Interviewer: The target is a bacterial DUF4279 domain-containing protein, possibly just one domain of it: MNAPVSAAELKEKLKKEKTIEVCGLAFRIRRVPLLFLGDETADFWSIARQGKDALAKRINELIANPKLPQFRRVLLYGVISPKICVGDEDKDAVPVDAILSEYSLAVGLYVEIINFTLDSITKET

The starting design is an 82-residue minibinder: NEEEDLERMRSFLNRLREKIEAMPPATSPEDKAKKFDSLWDILMSDDFQEEFERIKDSLEGNALLSRVFRYRIFALIFAALR

Predicted structure:
Amino acid sequence: MNAPVSAAELKEKLKKEKTIEVCGLAFRIRRVPLLFLGDETADFWSIARQGKDALAKRINELIANPKLPQFRRVLLYGVISPKICVGDEDKDAVPVDAILSEYSLAVGLYVEIINFTLDSITKET
Amino acid sequence: NEEEDLERMRSFLNRLREKIEAMPPATSPEDKAKKFDSLWDILMSDDFQEEFERIKDSLEGNALLSRVFRYRIFALIFAALR
Repeated sequence: MNAPVSAAELKEKLKKEKTIEVCGLAFRIRRVPLLFLGDETADFWSIARQGKDALAKRINELIANPKLPQFRRVLLYGVISPKICVGDEDKDAVPVDAILSEYSLAVGLYVEIINFTLDSITKET
Repeated sequence: NEEEDLERMRSFLNRLREKIEAMPPATSPEDKAKKFDSLWDILMSDDFQEEFERIKDSLEGNALLSRVFRYRIFALIFAALR
């Protein structure tokens, strides 16, 4: 049984959003529902046992595949600022596909949103 | 019990993060390929494979923590390859 939560720890757990930096740019993000994460993430150890090429292929499929709805859902929902949208009709928003075409930006945002989401479950900051 | 599982998960993830962070940063495609090779070697090491299987088996029946564990590993791998 753990010690009672501190006030600082609880306050941090209750934060609704977080400001992060990816590729030198500041973003505001929020947690996503765990349902958004799906089962698409394979067991990387079992894939790695099949060989380096199999793991590389799987990683590329997860990031570069335009039919991978998990990355789209996480970015669209998890990025508060700037506003992210499907398509390019909202001139005050950034098309999600523009972000997905920039590997370092897409991965950085995805990782930060996932970690922020999971921190609420495992007492991480 | 759940607290023991959380400690095992946290310890494993911290060790994996330390191994990944010890790798040099990579900016060129050649250096990124070398970094990927190093990551693959870490994942295939007996230490990490055996402990991963022990944690996975211990989390059997706890769907939430199993999912958290897999996604934490996923996030570490993706951050390493960014």

Where do they meet?

Designer: On a mostly helical surface. Binder helices 2 and 3 lie along the target's stretch from Asp43 to Ala56, while helix 4 reaches target residues including Leu37, Phe44, Tyr110 and Leu118. Every structure and binding effect discussed here is a computed prediction, not a measurement.

Interviewer: Each trial mutates the best binder so far, the reference. What does W40F/F52H do to the starting design?

Designer: It is predicted to be helpful and becomes the reference. In helix 2, Phe40 keeps tryptophan's contacts with the target's Ala48, Gly51 and Lys52 but gives up Leu55. In helix 3, His52 stays against target Trp45 and leaves Asp43. Binder Tyr71 gains a hydrogen bond to target Thr41. Smaller rings may fit more easily, though neither mutation can be credited alone.

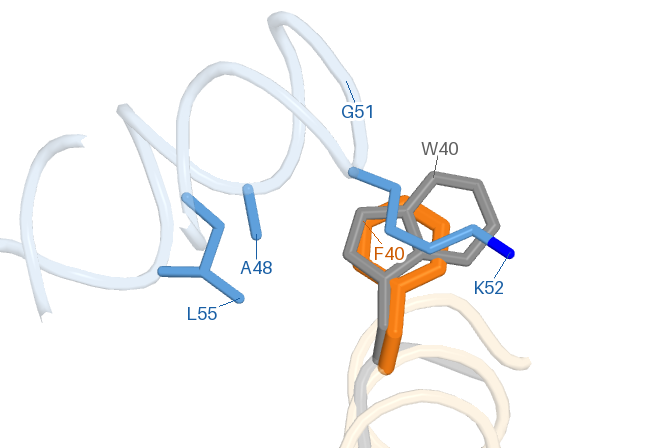
W40F beside target Ala48, Gly51, Lys52 and Leu55, with the old side chain gray, the new one orange and target residues blue. These views use one predicted model apiece and draw its polar contacts as dashes; the text follows the consensus of the predictions, so the two can differ.

Interviewer: What about F36Y/H52L?

Designer: That pair is predicted to be harmful, so it is dropped. Phe36 in helix 2 rests on the target's Lys52, Leu55, Ala56 and Ile59. Tyrosine adds hydrogen bonds to the backbone there but loses Leu55 and Ile59, perhaps a poor trade on a greasy patch. Binder Leu52 still meets target Trp45.

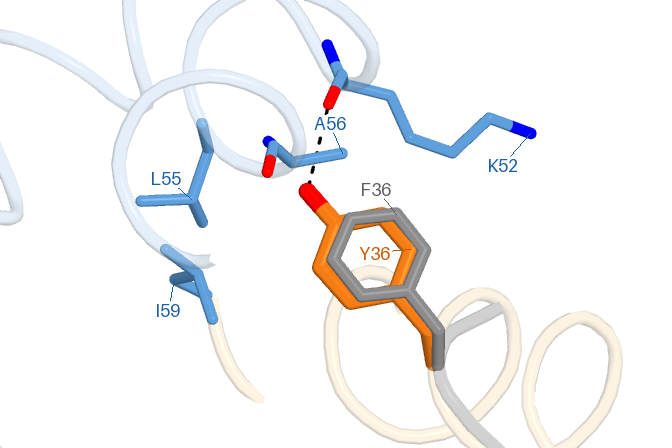
F36Y with target Lys52, Leu55, Ala56 and Ile59.

Interviewer: And R70A/A75E, in helix 4?

Designer: It is predicted to be very harmful. Removing Arg70 removes a salt bridge to target Asp39. Glu75 only grazes target Asn115, placing a charge where alanine sat near the target's hydrophobic Val111. Either could contribute.

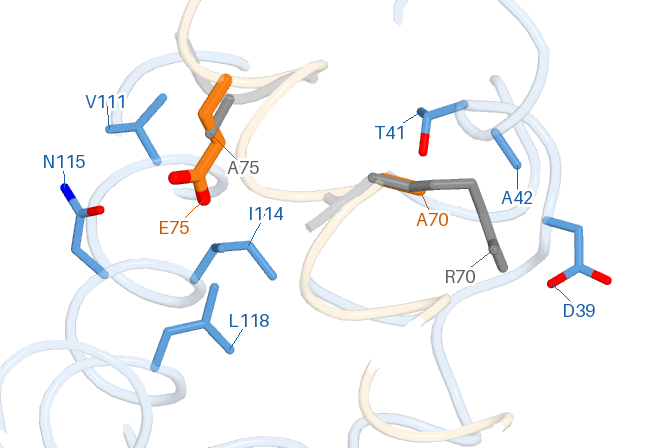
R70A/A75E with target Asp39, Thr41, Val111 and Asn115.

Interviewer: How does F12I/L64I fare?

Designer: The prediction is that it is harmful. Ile12 in helix 1 meets target Trp45 as phenylalanine does, but Ile64 in helix 4 loses leucine's hold on target Ile121. Isoleucine branches nearer the backbone, which may spoil that reach.

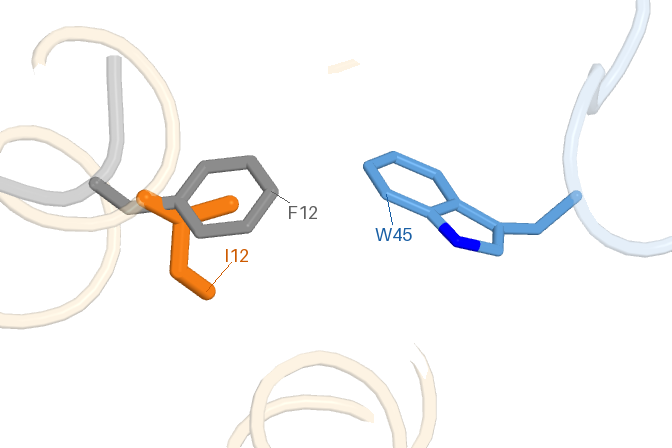
F12I beside target Trp45.

Interviewer: What happens with E3Q/A75E?

Designer: This is predicted to be harmful. Position 3 in helix 1 has no lasting target contact either way. Glu75 now lies against target Val111 and hydrogen-bonds to Asn115, but binder Arg67 and Tyr71 lose hydrogen bonds to target Gly38 and Thr41, respectively. Accommodating glutamate may disturb the rest of helix 4.

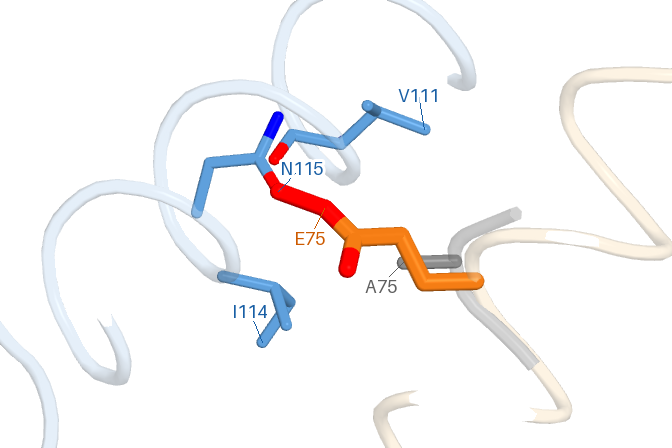
A75E with target Val111, Ile114 and Asn115.

Interviewer: And L43M/F78L?

Designer: It is predicted to be helpful, and both mutations join the reference. Met43 in helix 2 keeps leucine's contact with target Trp45 and adds a hydrogen bond to it through its own backbone. In helix 4, Leu78 retains target Phe71 and exchanges Phe44, Leu62 and Val107 for Tyr110. Binder Arg82 gains hydrogen bonds to target Ser104, so the smaller leucine may let the helix end settle differently.

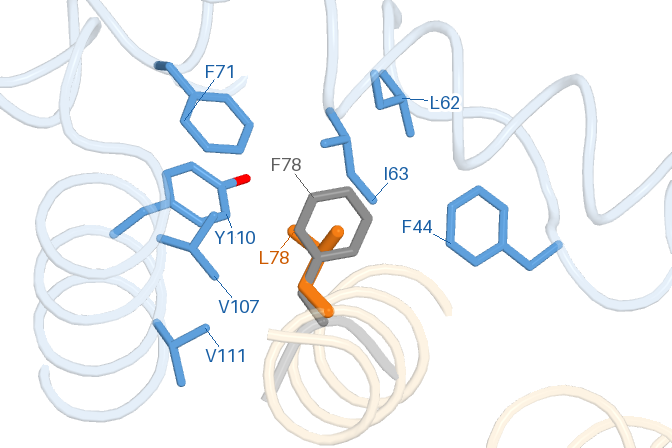
F78L among target Phe44, Leu62, Phe71, Val107 and Tyr110.

Interviewer: What comes of F40I/E53Y?

Designer: It is predicted to be harmless, with no gain, so the reference stands. Ile40 shifts from the target's Ala48 and Gly51 toward Leu55 and Ala56. In helix 3, Tyr53 replaces a salt bridge to target Arg49 with packing and with hydrogen bonds to the backbone of target Trp45 and Ser46. The exchanges seem to balance.

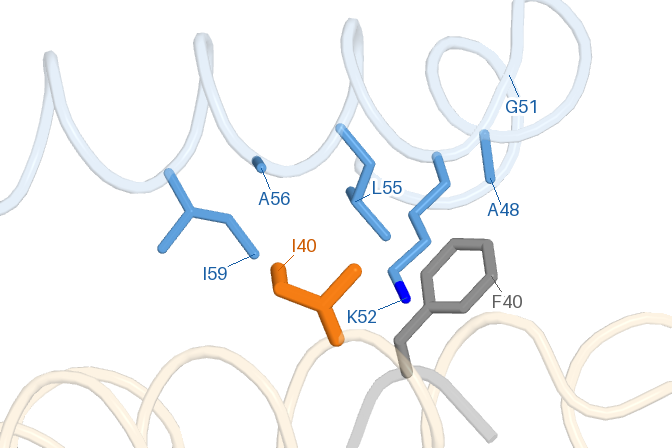
F40I with target Ala48, Gly51, Lys52, Leu55 and Ala56.

Interviewer: What about K56R/R72M?

Designer: That is predicted to be severely harmful. Arg56 in helix 3 preserves the salt bridge to target Asp43 but sits near the target's like-charged Arg49. In helix 4, Arg72 pairs with target Asp119 and hydrogen-bonds to Asn115, Thr122 and the Leu118 backbone. Methionine cannot supply that polar network; it lies on target Val111 and Ile114, and the binder shifts position.

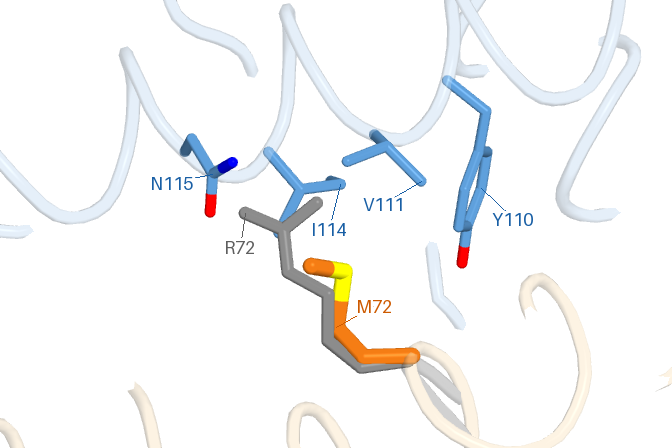
R72M near target Tyr110, Val111, Ile114 and Asn115, with the old binder laid onto the new pose.

Interviewer: And F36V/M43F?

Designer: The pair is predicted to be harmless, though no improvement, and is not kept. Val36 holds the target's Ala56 and Ile59 but loses Lys52 and Leu55, while Phe43 spreads from target Trp45 onto Phe44, Ala48 and Leu55. That broader packing may offset the smaller valine and the lost salt bridges to target Lys52 and Arg49.

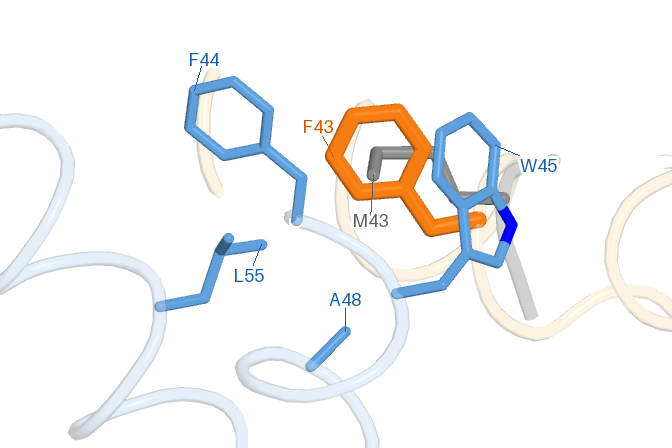
M43F with target Phe44, Trp45, Ala48 and Leu55.

Interviewer: How does L6M/A75P turn out?

Designer: It is predicted to be harmful. Met6 in helix 1 only brushes target Thr122, where leucine sits snugly. Pro75 keeps target Val111 and adds Ile114, but proline lacks the backbone hydrogen that a helix uses for bonding, so it may strain helix 4.

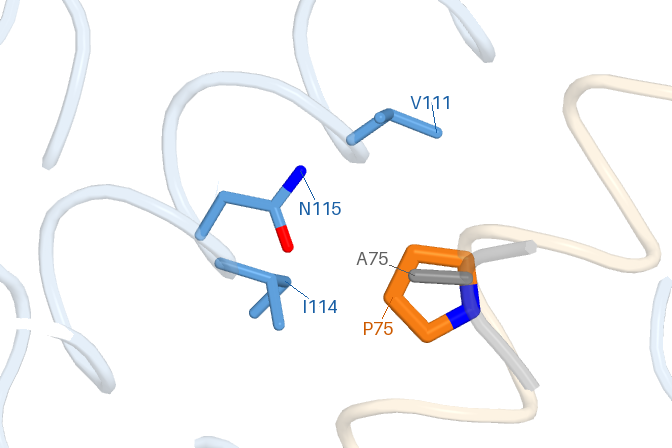
A75P with target Val111, Ile114 and Asn115.

Interviewer: What does I20V/R82A do?

Designer: This one is predicted to be harmless, leaving the reference unchanged. Position 20 in helix 1 makes no consistent target contact. At the binder's tip, Ala82 keeps target Val107 but loses arginine's hydrogen bonds to Ser104, suggesting that they add little.

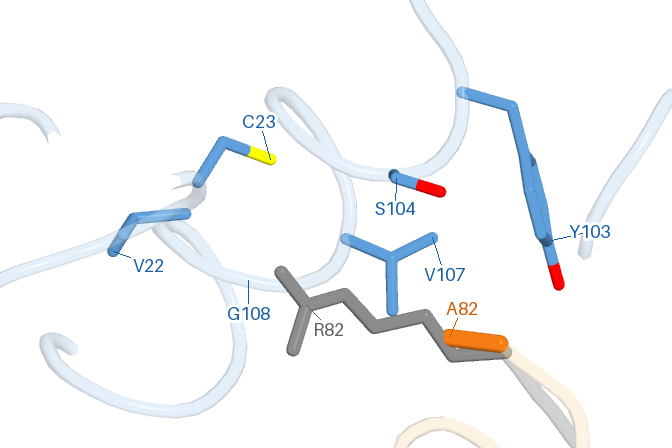
R82A near target Tyr103, Ser104, Val107 and Gly108.

Interviewer: And F48M/R82G?

Designer: It too is predicted to be harmless and is not adopted. Met48 in helix 3 meets target Trp45 more fully than phenylalanine does, while Gly82 merely skims target Tyr103 and Ser104. Again the terminal side chain looks dispensable.

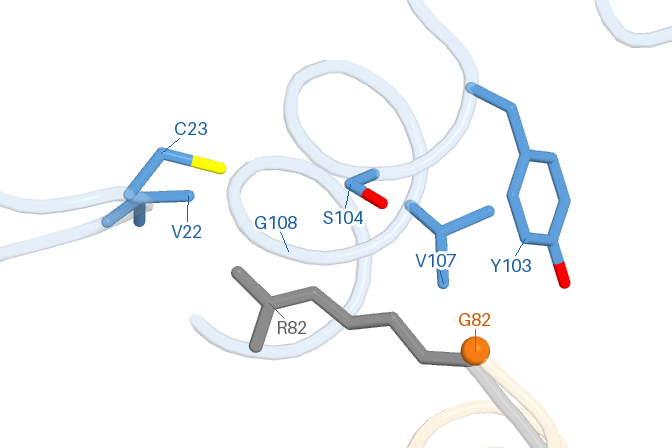
R82G near target Tyr103, Ser104, Val107 and Gly108.

Interviewer: What about R72E/L78F?

Designer: That is predicted to be very harmful. Glu72 still touches target Leu118 but loses arginine's hydrogen bonds and salt bridge, and the target's Asp119 probably repels it. Phe78 regains target Leu62 and Val107 at the expense of Tyr110. I suspect the charge reversal most, though the trial does not separate them.

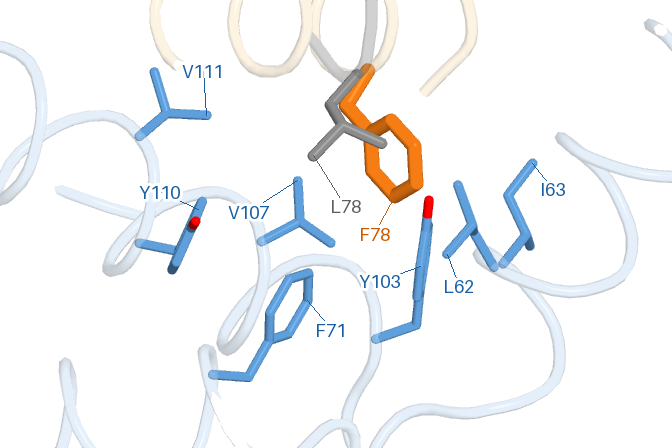
L78F among target Leu62, Phe71, Val107 and Tyr110.

Interviewer: How about M43V/A79V?

Designer: The prediction is harmless, so the reference stays. Val43 remains on target Trp45 without the backbone hydrogen bond, and Val79 in helix 4 meets target Val111 as alanine does. Both sites seem to accept a compact hydrophobic group.

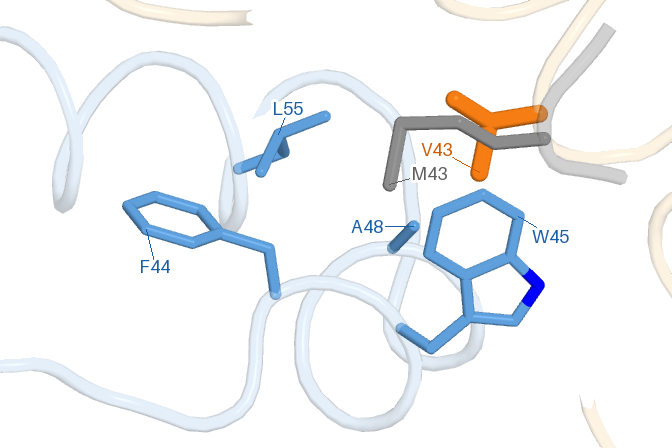
M43V with target Phe44, Trp45, Ala48 and Leu55.

Interviewer: And F36V/Q49W?

Designer: It is predicted to be harmless, with nothing carried forward. Val36 again keeps only the target's Ala56 and Ile59. Trp49 in helix 3 leans on target Arg49, which glutamine hardly reaches. Binder Phe40 picks up target Leu55, perhaps covering for valine.

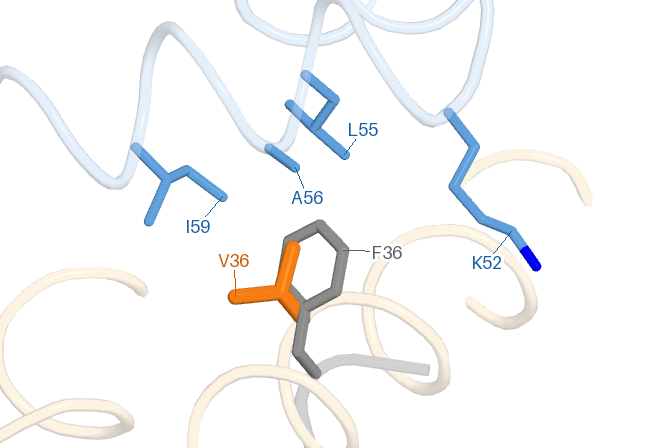
F36V with target Lys52, Leu55, Ala56 and Ile59.

Interviewer: What happens with V68L/Y71S, in helix 4?

Designer: Together they are predicted to be strongly harmful. Tyr71 hydrogen-bonds to the target's Thr41 and Gln70 and to the backbone of Leu37 and Gly38; serine seems too short and makes only glancing contacts. Leu68 also leaves valine's place on target Leu118 and Ile121 for Leu34.

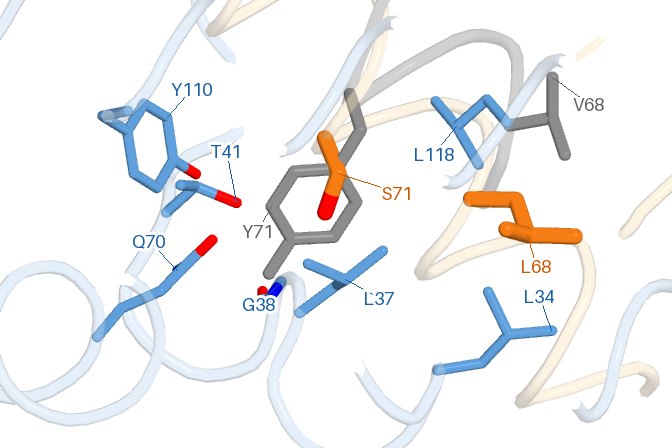
V68L/Y71S with target Leu34, Leu37, Gly38, Thr41, Gln70 and Leu118.

Interviewer: What does M44F/F48H give?

Designer: A change predicted to be harmless, which leaves the reference in place. Phe44 in binder helix 2 keeps methionine's contacts with target Ala48 and Arg49 and adds Trp45, while binder Met43 loses its hydrogen bond to that tryptophan. His48, like phenylalanine before it, stays at the fringe.

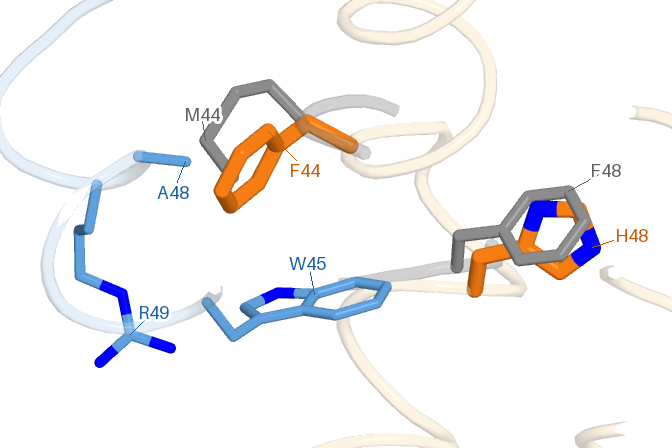
M44F/F48H with target Trp45, Ala48 and Arg49.

Interviewer: And F40W/R72T?

Designer: It is predicted to be highly harmful. Trp40 recovers target Leu55, but Thr72 abandons the network around target Asp119 and rests on Tyr110 as the binder moves. A short, neutral side chain probably cannot replace arginine's reach and charge.

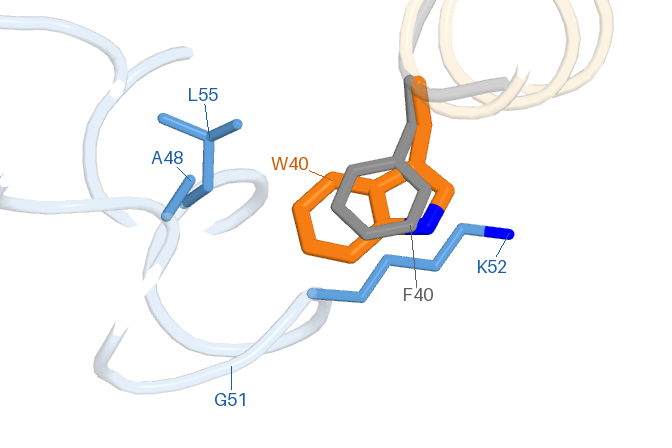
F40W near target Ala48, Gly51, Lys52 and Leu55, with the old binder laid onto the new pose.

Interviewer: What about Y71K/F74E, in helix 4?

Designer: That pair is predicted to be helpful and becomes the reference. Lys71 keeps hydrogen bonds to target Thr41 and the Leu37 backbone, loses Gly38 and Gln70, and adds packing on Ile114 and Leu118. Glu74 keeps phenylalanine's contacts with target Thr41, Phe44 and Leu62. Both new side chains hydrogen-bond to target Tyr110. Their carbon chains may do the packing while their opposite charges offset each other, but neither is tested alone.

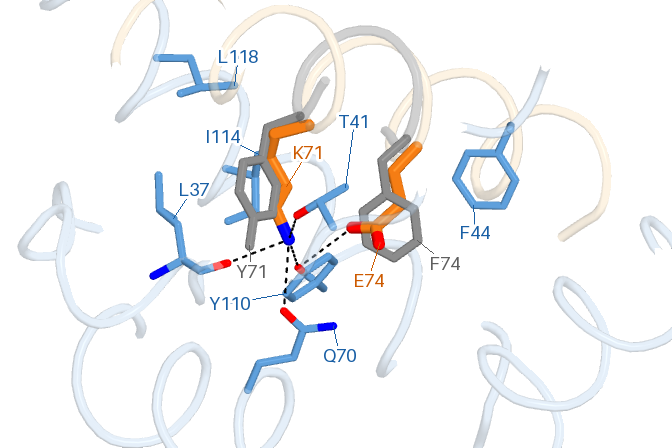
Y71K/F74E with target Leu37, Thr41, Phe44, Tyr110, Ile114 and Leu118.

Interviewer: Which design comes out best?

Designer: The one carrying W40F/L43M/F52H/Y71K/F74E/F78L. It is predicted to be far better than the start, with a confidently modelled interface: NEEEDLERMRSFLNRLREKIEAMPPATSPEDKAKKFDSLFDIMMSDDFQEEHERIKDSLEGNALLSRVFRKRIEALILAALR

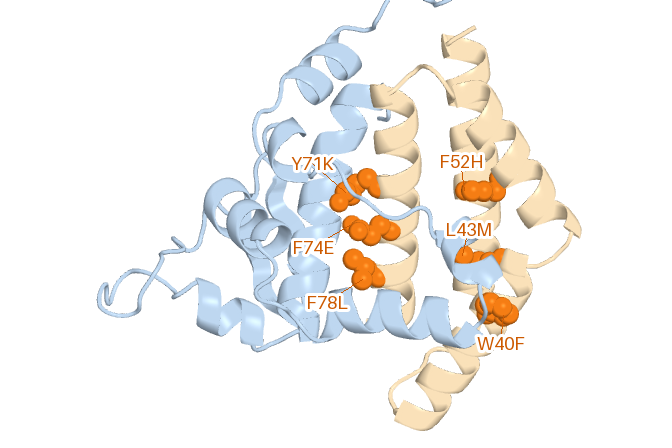
The whole final complex, with the target pale blue, the binder pale orange and side chains that differ from the start as orange spheres.

Interviewer: So what does this target want from a binder?

Designer: Mutations come in pairs here, so lessons about single positions are inferences. Most clearly, the predictions favor arginine at binder position 72, facing the target's Asn115, Asp119 and Thr122. They favor a long hydrogen-bond donor at 71, either tyrosine or, better, lysine accompanied by Glu74. Binder Leu64 and Val68 cover the target's Leu118 and Ile121, alanine suits 75, and leucine serves well at 78.

In helix 2, they favor hydrophobic side chains at 36, 40, 43 and 44, against the target's surface from Trp45 to Ile59, with some freedom in size. Binder positions 48 and 82 are tolerant. They disfavor replacing Arg72, shrinking 71 to serine, and putting glutamate or proline at 75, and, less certainly, removing Arg70 or placing tyrosine at 36.